# Minibinder variants against thiamine phosphate synthase

The target was thiamine phosphate synthase from Sporomusaceae.

Target sequence: MAELICVTQRKLCPDDFLERVSRLAQAKLQAILLREKDLGEADYEELAREVQKRCIPWGVRLIVRRYAGVARRLGVRQLHLSMEELRQAEPGALAGLQVGVSVHSVAEAAEAEHLGTAYLIAGHIYATDCKKGLQPRGLDFLSEVCRTVKMPVYAIGGVTAERVSELLVCGAAGCCVMSGVMQCSAPEEYLTKVLAKLADENL

Starting binder: MNVDKMSPEEAAIALYKLAQDYGAILAPGQTAQGWFDTSSARSRRDKRLARRLVRQLKKSERGREFLANIEDALAPR

Folding the sequences together gives this model.
């Protein structure tokens, strides 16, 4: 069952962010990862509570970034970390949480598996405006990650509905979208197109 | 606060916030309304509000779907 995750970046949003979250949730994607790297824990938690309230009615999961305490206080099961945050986590600090990690190399993917993560986000796969000047890692990277680790791998970076088939052939469990869906005029239509492609590949 | 004029989404958000503020955890088979009705620890005002929000949600198929999702989210892990 291929899944769609929306990764947020509110500063790209041309309209009200929380209204956009409601529109994202209407598409009934599987999860929203509240990224917002500039927020400290208190501000992040306040925003996460507002996002969660808009996700729950639609059955959309919230993934909390970085702050395990925020995840626990909100009753959110999924926590997303960087590789450095995963390496630095104290034993037991992540207990009871389903931890996912962003990886940018096959070596990082193998390390994340050794450290016991529940899923990976691998990127960036295709060229994207958000990462101008960086070479995309390509489908060969994605394929090798998917062959190397046993947990679900989600592709990120330049994902569009037209590219979904390629990602699933590589072995990805689904994909993430960020800048396109944050910036577009009709985010629910954007997500519906990607979801339709994910559903077609599952039959 | 006029619950009768709320959209299904507005009522769902309000009900979830109210339940979260109380730390609600539903026992197996327990409804959100039942949880609010069963304890003297929940204020009379909030019991009435929860009842009205649930009634509003039950008026439409979308609202009933939202209520089911909220109740699932409030169940034990």
């Amino acid at each position: 069952m291929a899944e769609l995750i929306c990764v947020t970046q509110r500063k790209l949003c041309p309209d009200d962010f929380l209204e956009r979250v409601s529109r994202l949730a209407q598409a009934k994607l599987q999860a929203i990862l509240l990224r917002e790297k500039d927020l400290g824990e208190a501000d992040y938690e306040e925003l996460a509570r507002e996002v969660q309230k808009r996700c729950i009615p639609w059955g959309v999961r919230l993934i909390v970034r970085r702050y395990a305490g925020v995840a626990r206080r909100l009753g959110v099961r999924q926590l997303h970390l960087s590789m450095e945050e995963l390496r630095q986590a104290e034993p037991g600090a992540l207990a009871g949480l389903q931890v996912g990690v962003s990886v940018h190399s096959v070596a990082e993917a193998a390390e994340a598996e050794h450290l016991g993560t529940a899923y990976l986000i691998a990127g960036h796969i295709y060229a994207t405006d958000c990462k101008k000047g960086l070479q995309p890692r390509g489908l060969d990277f994605l394929s090798e990650v998917c062959r190397t680790v046993k947990m679900p791998v989600y592709a990120i970076g330049g994902v569009t509905a037209e590219r979904v088939s390629e990602l699933l052939v590589c072995g990805a469990a689904g994909c993430c979208v960020m800048s396109g869906v944050m910036q577009c005029s009709a985010p629910e239509e954007y997500l519906t197109k990607v979801l339709a492609k994910l559903a077609d590949e599952n039959l | 606060m006029n619950v009768d004029k709320m959209s299904p989404e507005e009522a769902a958000i309000a009900l979830y916030k109210l339940a979260q503020d109380y730390g609600a955890i539903l026992a197996p088979g327990q409804t959100a309304q039942g949880w609010f009705d069963t304890s003297s620890a929940r204020s009379r005002r909030d019991k009435r509000l929860a009842r009205r929000l649930v009634r509003q949600l039950k008026k439409s198929e979308r609202g009933r779907e939202f209520l089911a999702n909220i109740e699932d989210a409030l169940a034990p892990r």

All structures and binding effects here were computed, and only experiments could confirm them.

## Helices 1 and 4 against target K53, P57 and W58

Round 1 made E65A and F66V in binder helix 4, where E65 had formed a salt bridge with target K28 and F66 had rested on target P57 and W58. The pair was predicted to be strongly deleterious. No reliable pose remained, plausibly because a charge pair and an aromatic contact went together.

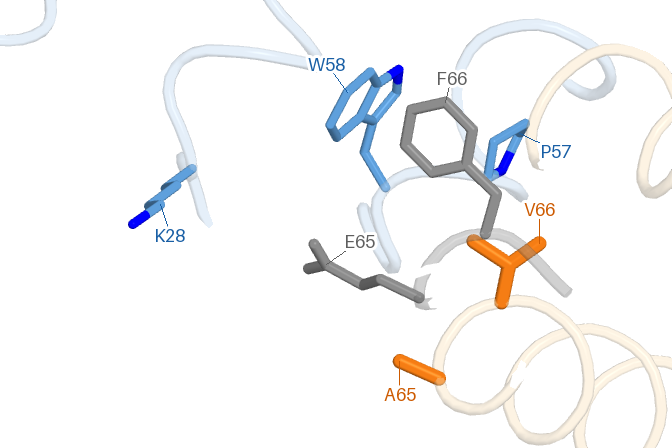
F66V and E65A beside target K28, P57 and W58, with old side chains gray, new ones orange and target residues blue. These views use one predicted model apiece and draw its polar contacts as dashes; a bond that most other predictions lack is treated as absent in the text.

Round 2 combined F66R with Y16I in helix 1, whose tyrosine had lain against target Q52, K53 and I56. By the model, binding was far less likely. The binder could not be placed with confidence, and arginine probably suited the nonpolar patch poorly.

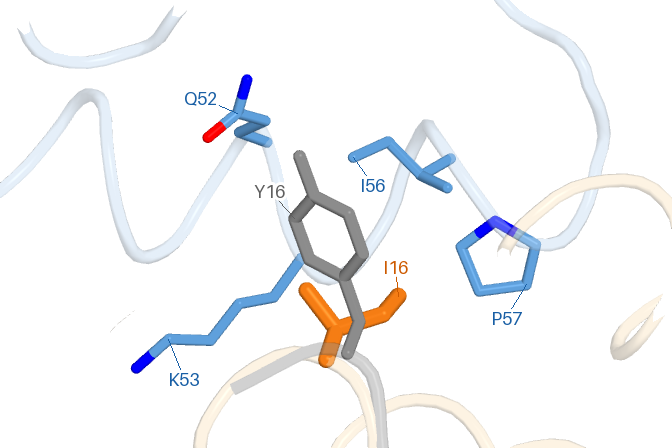
Y16I with target Q52, K53, I56 and P57.

Round 3 introduced I13Q and R62W, replacing residues that had touched target K53 and W58, respectively. The predicted effect was strongly deleterious, with no dependable pose. Either polarity at 13 or bulk at 62 could have been responsible.

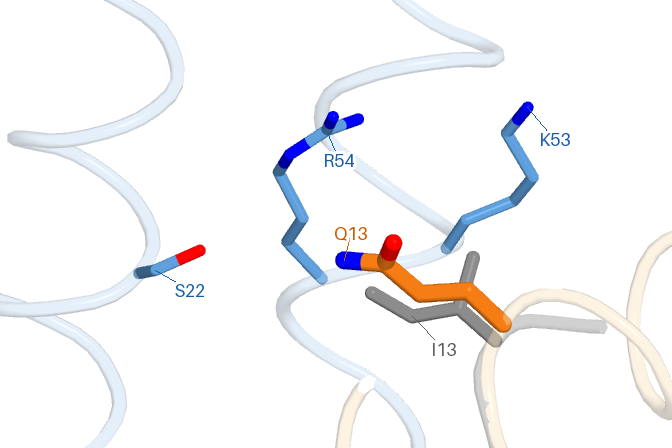
I13Q, overlaid on the parent's pose, near target S22, K53 and R54.

Round 4 paired I13F, at the contact with target K53, with R42V, in a loop without steady target contact. The mutations were predicted to be beneficial, and this variant replaced the start as the parent. In a shifted pose, F13 spanned target Q52, K53 and I56, binder N69 reached target W58 and G59, and binder I70 met target I56. Binder Y16 and K17 left target K53. The ring may have covered the target helix better, although R42V could have contributed.

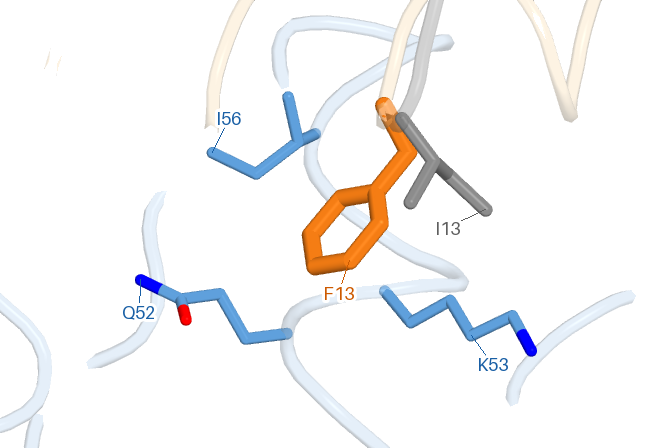
I13F with target Q52, K53 and I56, the old binder overlaid on the new pose.

## The patch around target P57 and the binder's tail

Round 5 made F66W, over target P57 and W58, and A75L, where alanine had grazed target R77. The model judged binding far less likely and gave no trustworthy pose. Tryptophan may have been too large for the site.

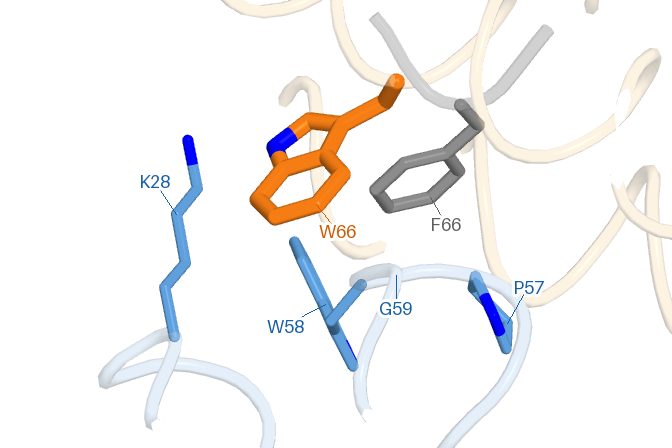
F66W among target K28, P57, W58 and G59.

Round 6 changed the same positions with F66L and A75D. This was predicted to be strongly deleterious, and placement was again uncertain. Leucine kept the hydrophobicity but perhaps could not replace a flat ring against proline and tryptophan.

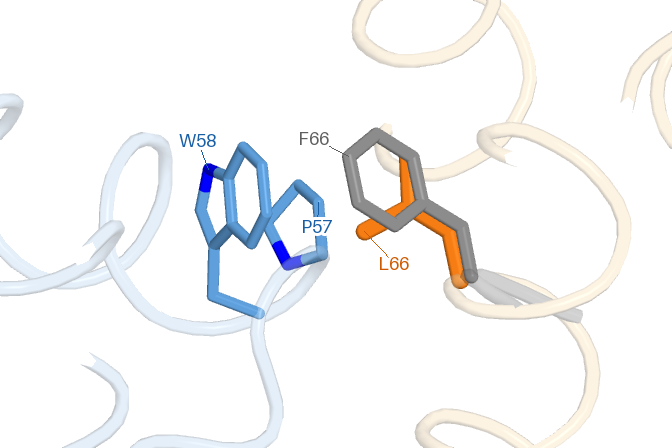
F66L, overlaid on the parent's pose, beside target P57 and W58.

Round 7 tested A12V and I70T, where the old residues had contacted target P57 and I56, respectively. Binding was modelled as less likely. V12 kept its contact but T70 did not, suggesting that a smaller, polar side chain covered target I56 poorly. Binder K17 gained a hydrogen bond to the backbone of target L74, while binder N69 left target G59.

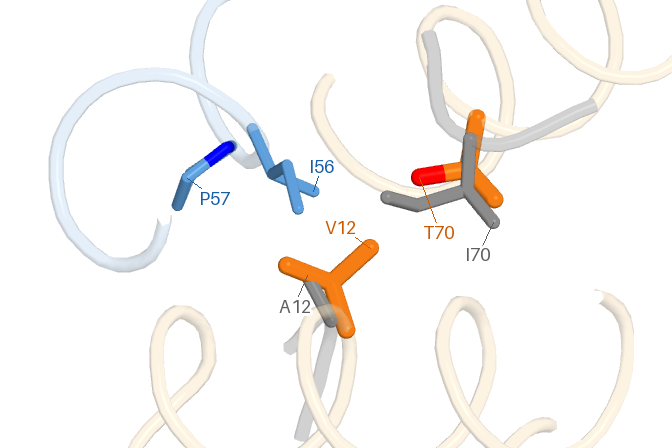
A12V and I70T with target I56 and P57.

Round 8 joined F66L to E9Q, whose glutamate had only brushed target P57. The prediction was strongly deleterious, without a settled pose. Loss of the ring, shared with round 6, was the likelier cause.

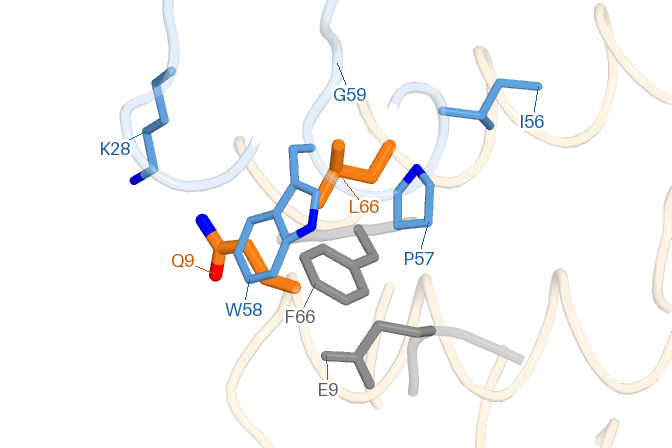
F66L and E9Q near target K28, I56, P57, W58 and G59.

Round 9 made F13I, removing the ring from target Q52, K53 and I56, and P76S, at a tail position with no lasting contact. Together they were predicted to be deleterious. I13 touched target K53, I56 and P57. Although new hydrogen bonds formed elsewhere, binder E65 lost its salt bridge and binder I70 left target I56, which may explain the decline.

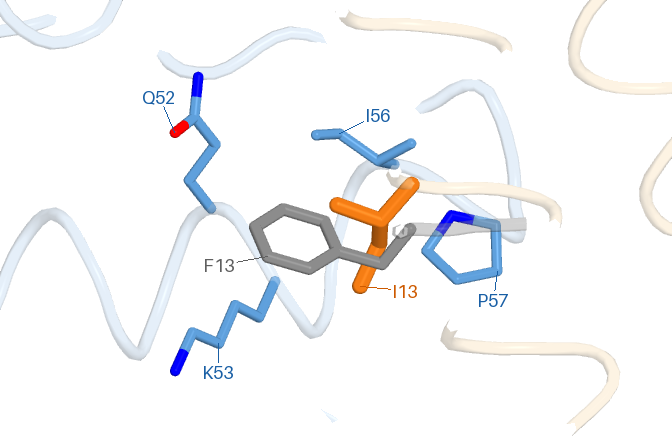
F13I with target Q52, K53, I56 and P57.

Round 10 combined F66L with R77Q. Binder R77 had leaned on target R77, close to that residue's positive charge and that of target R61. By the model, the variant was much less likely to bind. No reliable pose emerged, so any relief of repulsion apparently failed to offset losing F66.

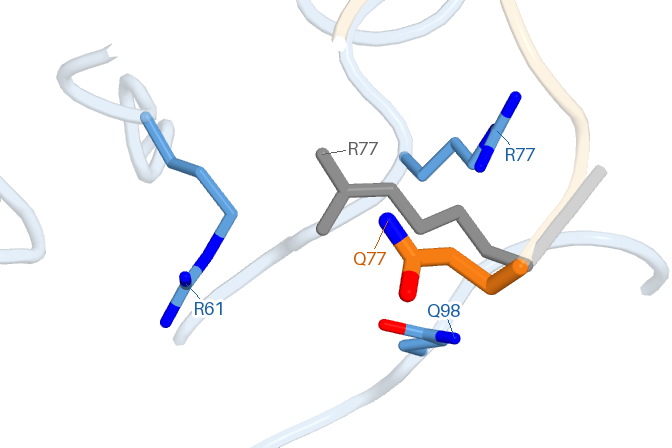
Binder R77Q near target R61, R77 and Q98.

## Helix 1 along target Q52 to P57

Round 11 introduced E9W and A12F, where E9 had skimmed target P57 and A12 had sat against it. The pair was predicted to be highly deleterious. Placement became uncertain, possibly because two large rings crowded a close approach.

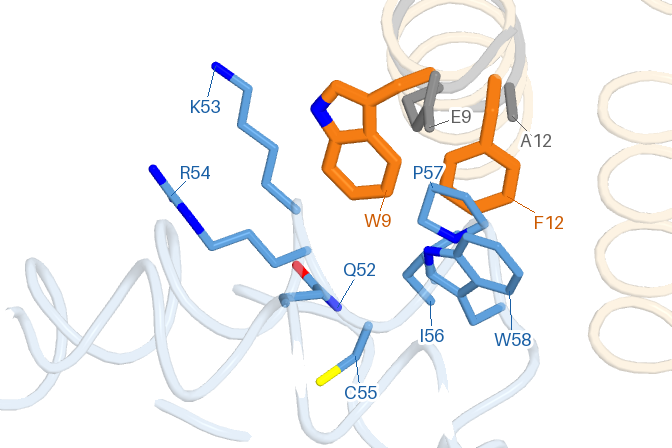
A12F and E9W, overlaid on the parent's pose, along target Q52 to W58.

Round 12 made F13Q, at the ring covering target Q52, K53 and I56, and E65W, at the salt bridge to target K28. Modelled binding was far less likely, with no credible pose. Losing nonpolar packing and a complementary charge could each have mattered.

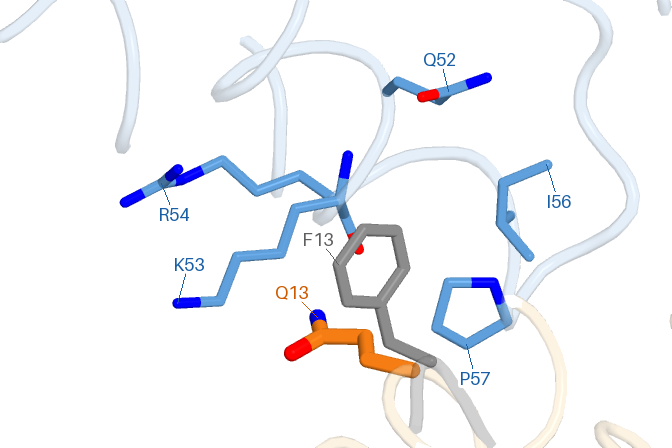
F13Q, overlaid on the parent's pose, with target Q52, K53, R54, I56 and P57.

## Helix 4 beside target W58 and G59

Round 13 tested Q20N and N69F. Q20 had lightly touched target L74 and G75, while N69 had hydrogen-bonded to the backbone of target P57 and contacted target W58 and G59. The change was predicted to be strongly deleterious. No firm pose was found, perhaps because phenylalanine could not supply that hydrogen bond.

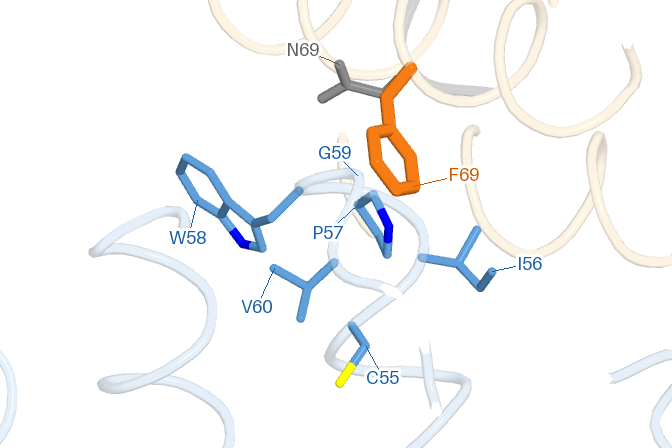
N69F, overlaid on the parent's pose, along target C55 to V60.

Round 14 replaced the same asparagine through N69L and added L74W, where binder L74 had grazed target R77. The model again made binding far less likely and left the pose unresolved. Leucine is close to asparagine in size, hinting that position 69 needed its polar amide, though the tryptophan may also have interfered.

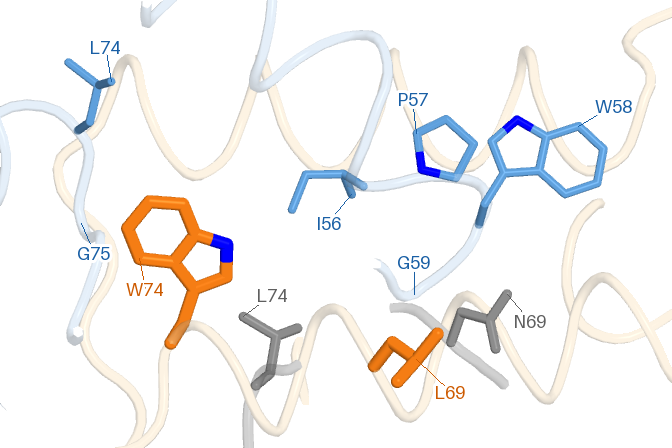
Binder N69L and L74W near target I56 to G59, L74 and G75.

Round 15 paired R62W, at the contact with target W58, with A75F, at the faint contact with target R77. The predicted effect was strongly deleterious. With no dependable pose, contacts could not explain it, though round 3 had also carried R62W.

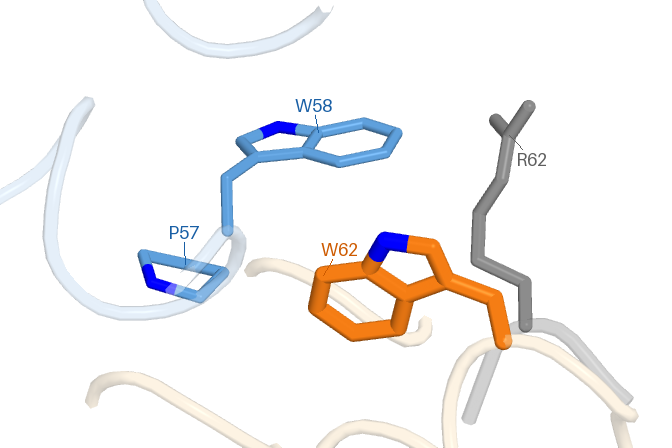
R62W, overlaid on the parent's pose, beside target P57 and W58.

## Around target K53 and I56

Round 16 made F13Q and R62G, where F13 had covered target Q52, K53 and I56 and R62 had lain on target W58. Binding was computed to be far less likely. The pose moved, Q13 kept only target K53, and G62 made no steady contact. Reduced packing was a likely cause, and glycine may also have loosened helix 4.

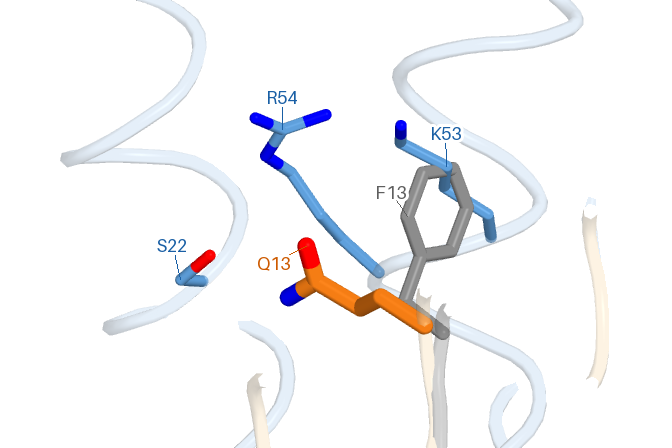
F13Q near target S22, K53 and R54, the old binder overlaid on the new pose.

Round 17 changed the same phenylalanine through F13I and added K17S, whose lysine had lacked a stable target contact. The combination was predicted to be beneficial and became the parent. In a shifted pose, I13 and S17 both touched target K53, with S17 also hydrogen-bonding to it. Binder E9 hydrogen-bonded to target S22 and binder Y16 returned to target Q52 and K53, while binder N69 and I70 lost packing. Since F13I had fared worse in round 9, serine was the likelier contributor, although neither round isolated it.

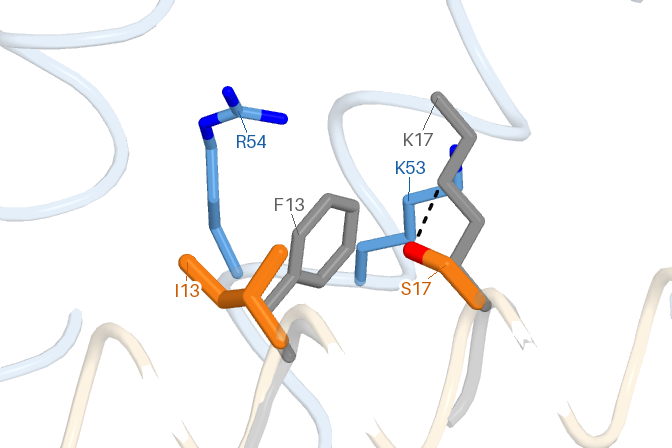
F13I and K17S with target K53 and R54, the old binder overlaid on the new pose.

Round 18 introduced S17L, at that hydrogen bond to target K53, and A73L, where alanine had touched target I56. By the model, this variant was more likely to bind, and it was kept. The pose shifted again: L73 lay against target I56, G59 and R61 and made a backbone hydrogen bond to target R77, whereas L17 only brushed target Q52 and I56. Binder I13 gained target I56 and P57, and binder Y16 left target Q52 and K53. The broader nonpolar reach of L73 offered the simplest explanation, but the two mutations were not tested separately.

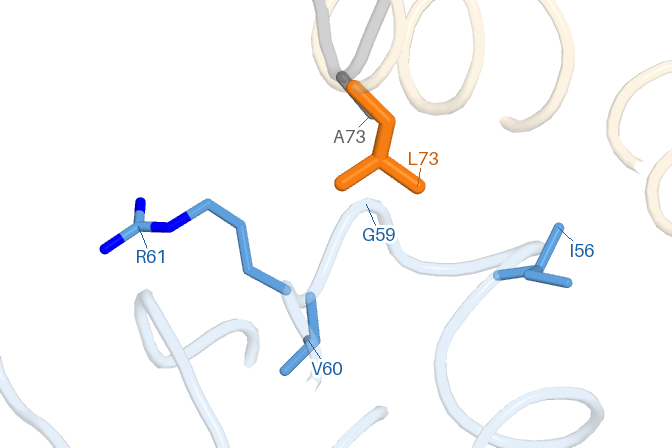
A73L with target I56, G59, V60 and R61, the old binder overlaid on the new pose.

## The whole interface

The round 18 variant was the best overall and was predicted to be far more likely to bind than the start. Its net mutations were K17L, R42V and A73L, with position 13 back at isoleucine.

Final binder: MNVDKMSPEEAAIALYLLAQDYGAILAPGQTAQGWFDTSSAVSRRDKRLARRLVRQLKKSERGREFLANIEDLLAPR

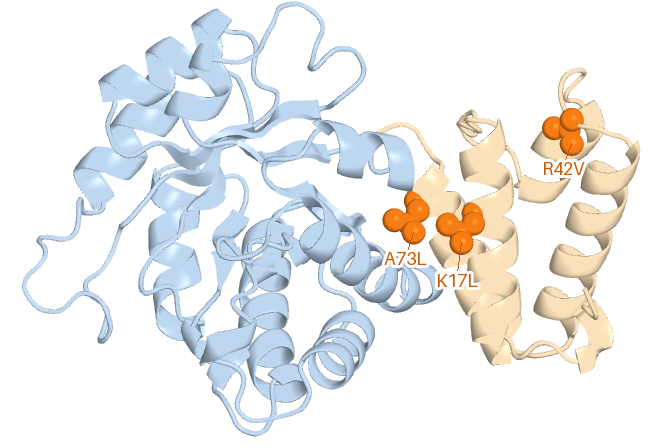
The final complex, with the target pale blue, the binder pale orange and side chains that differ from the start as orange spheres.

The predictions favored nonpolar coverage of target I56, P57 and W58 from two binder helices. On helix 1, this meant a small A12, isoleucine or phenylalanine at 13, and Y16. On helix 4, it meant F66, I70 and L73, with the long side chain of R62 against target W58.

Polar contacts bordered this patch in the best design. Binder N69 and Q20 hydrogen-bonded to the backbones of target P57 and G75, respectively. Binder E65 formed a salt bridge with target K28, as did binder R77 with target E3.

The predictions disfavored variants that replaced binder F66, even with leucine or tryptophan, or that put glutamine at 13, hydrophobic residues at 65 or 69, threonine at 70, tryptophan or glycine at 62, or large rings at 9 and 12. Because mutations always came in pairs, each of these preferences remained an inference, with the case for keeping F66 recurring most often.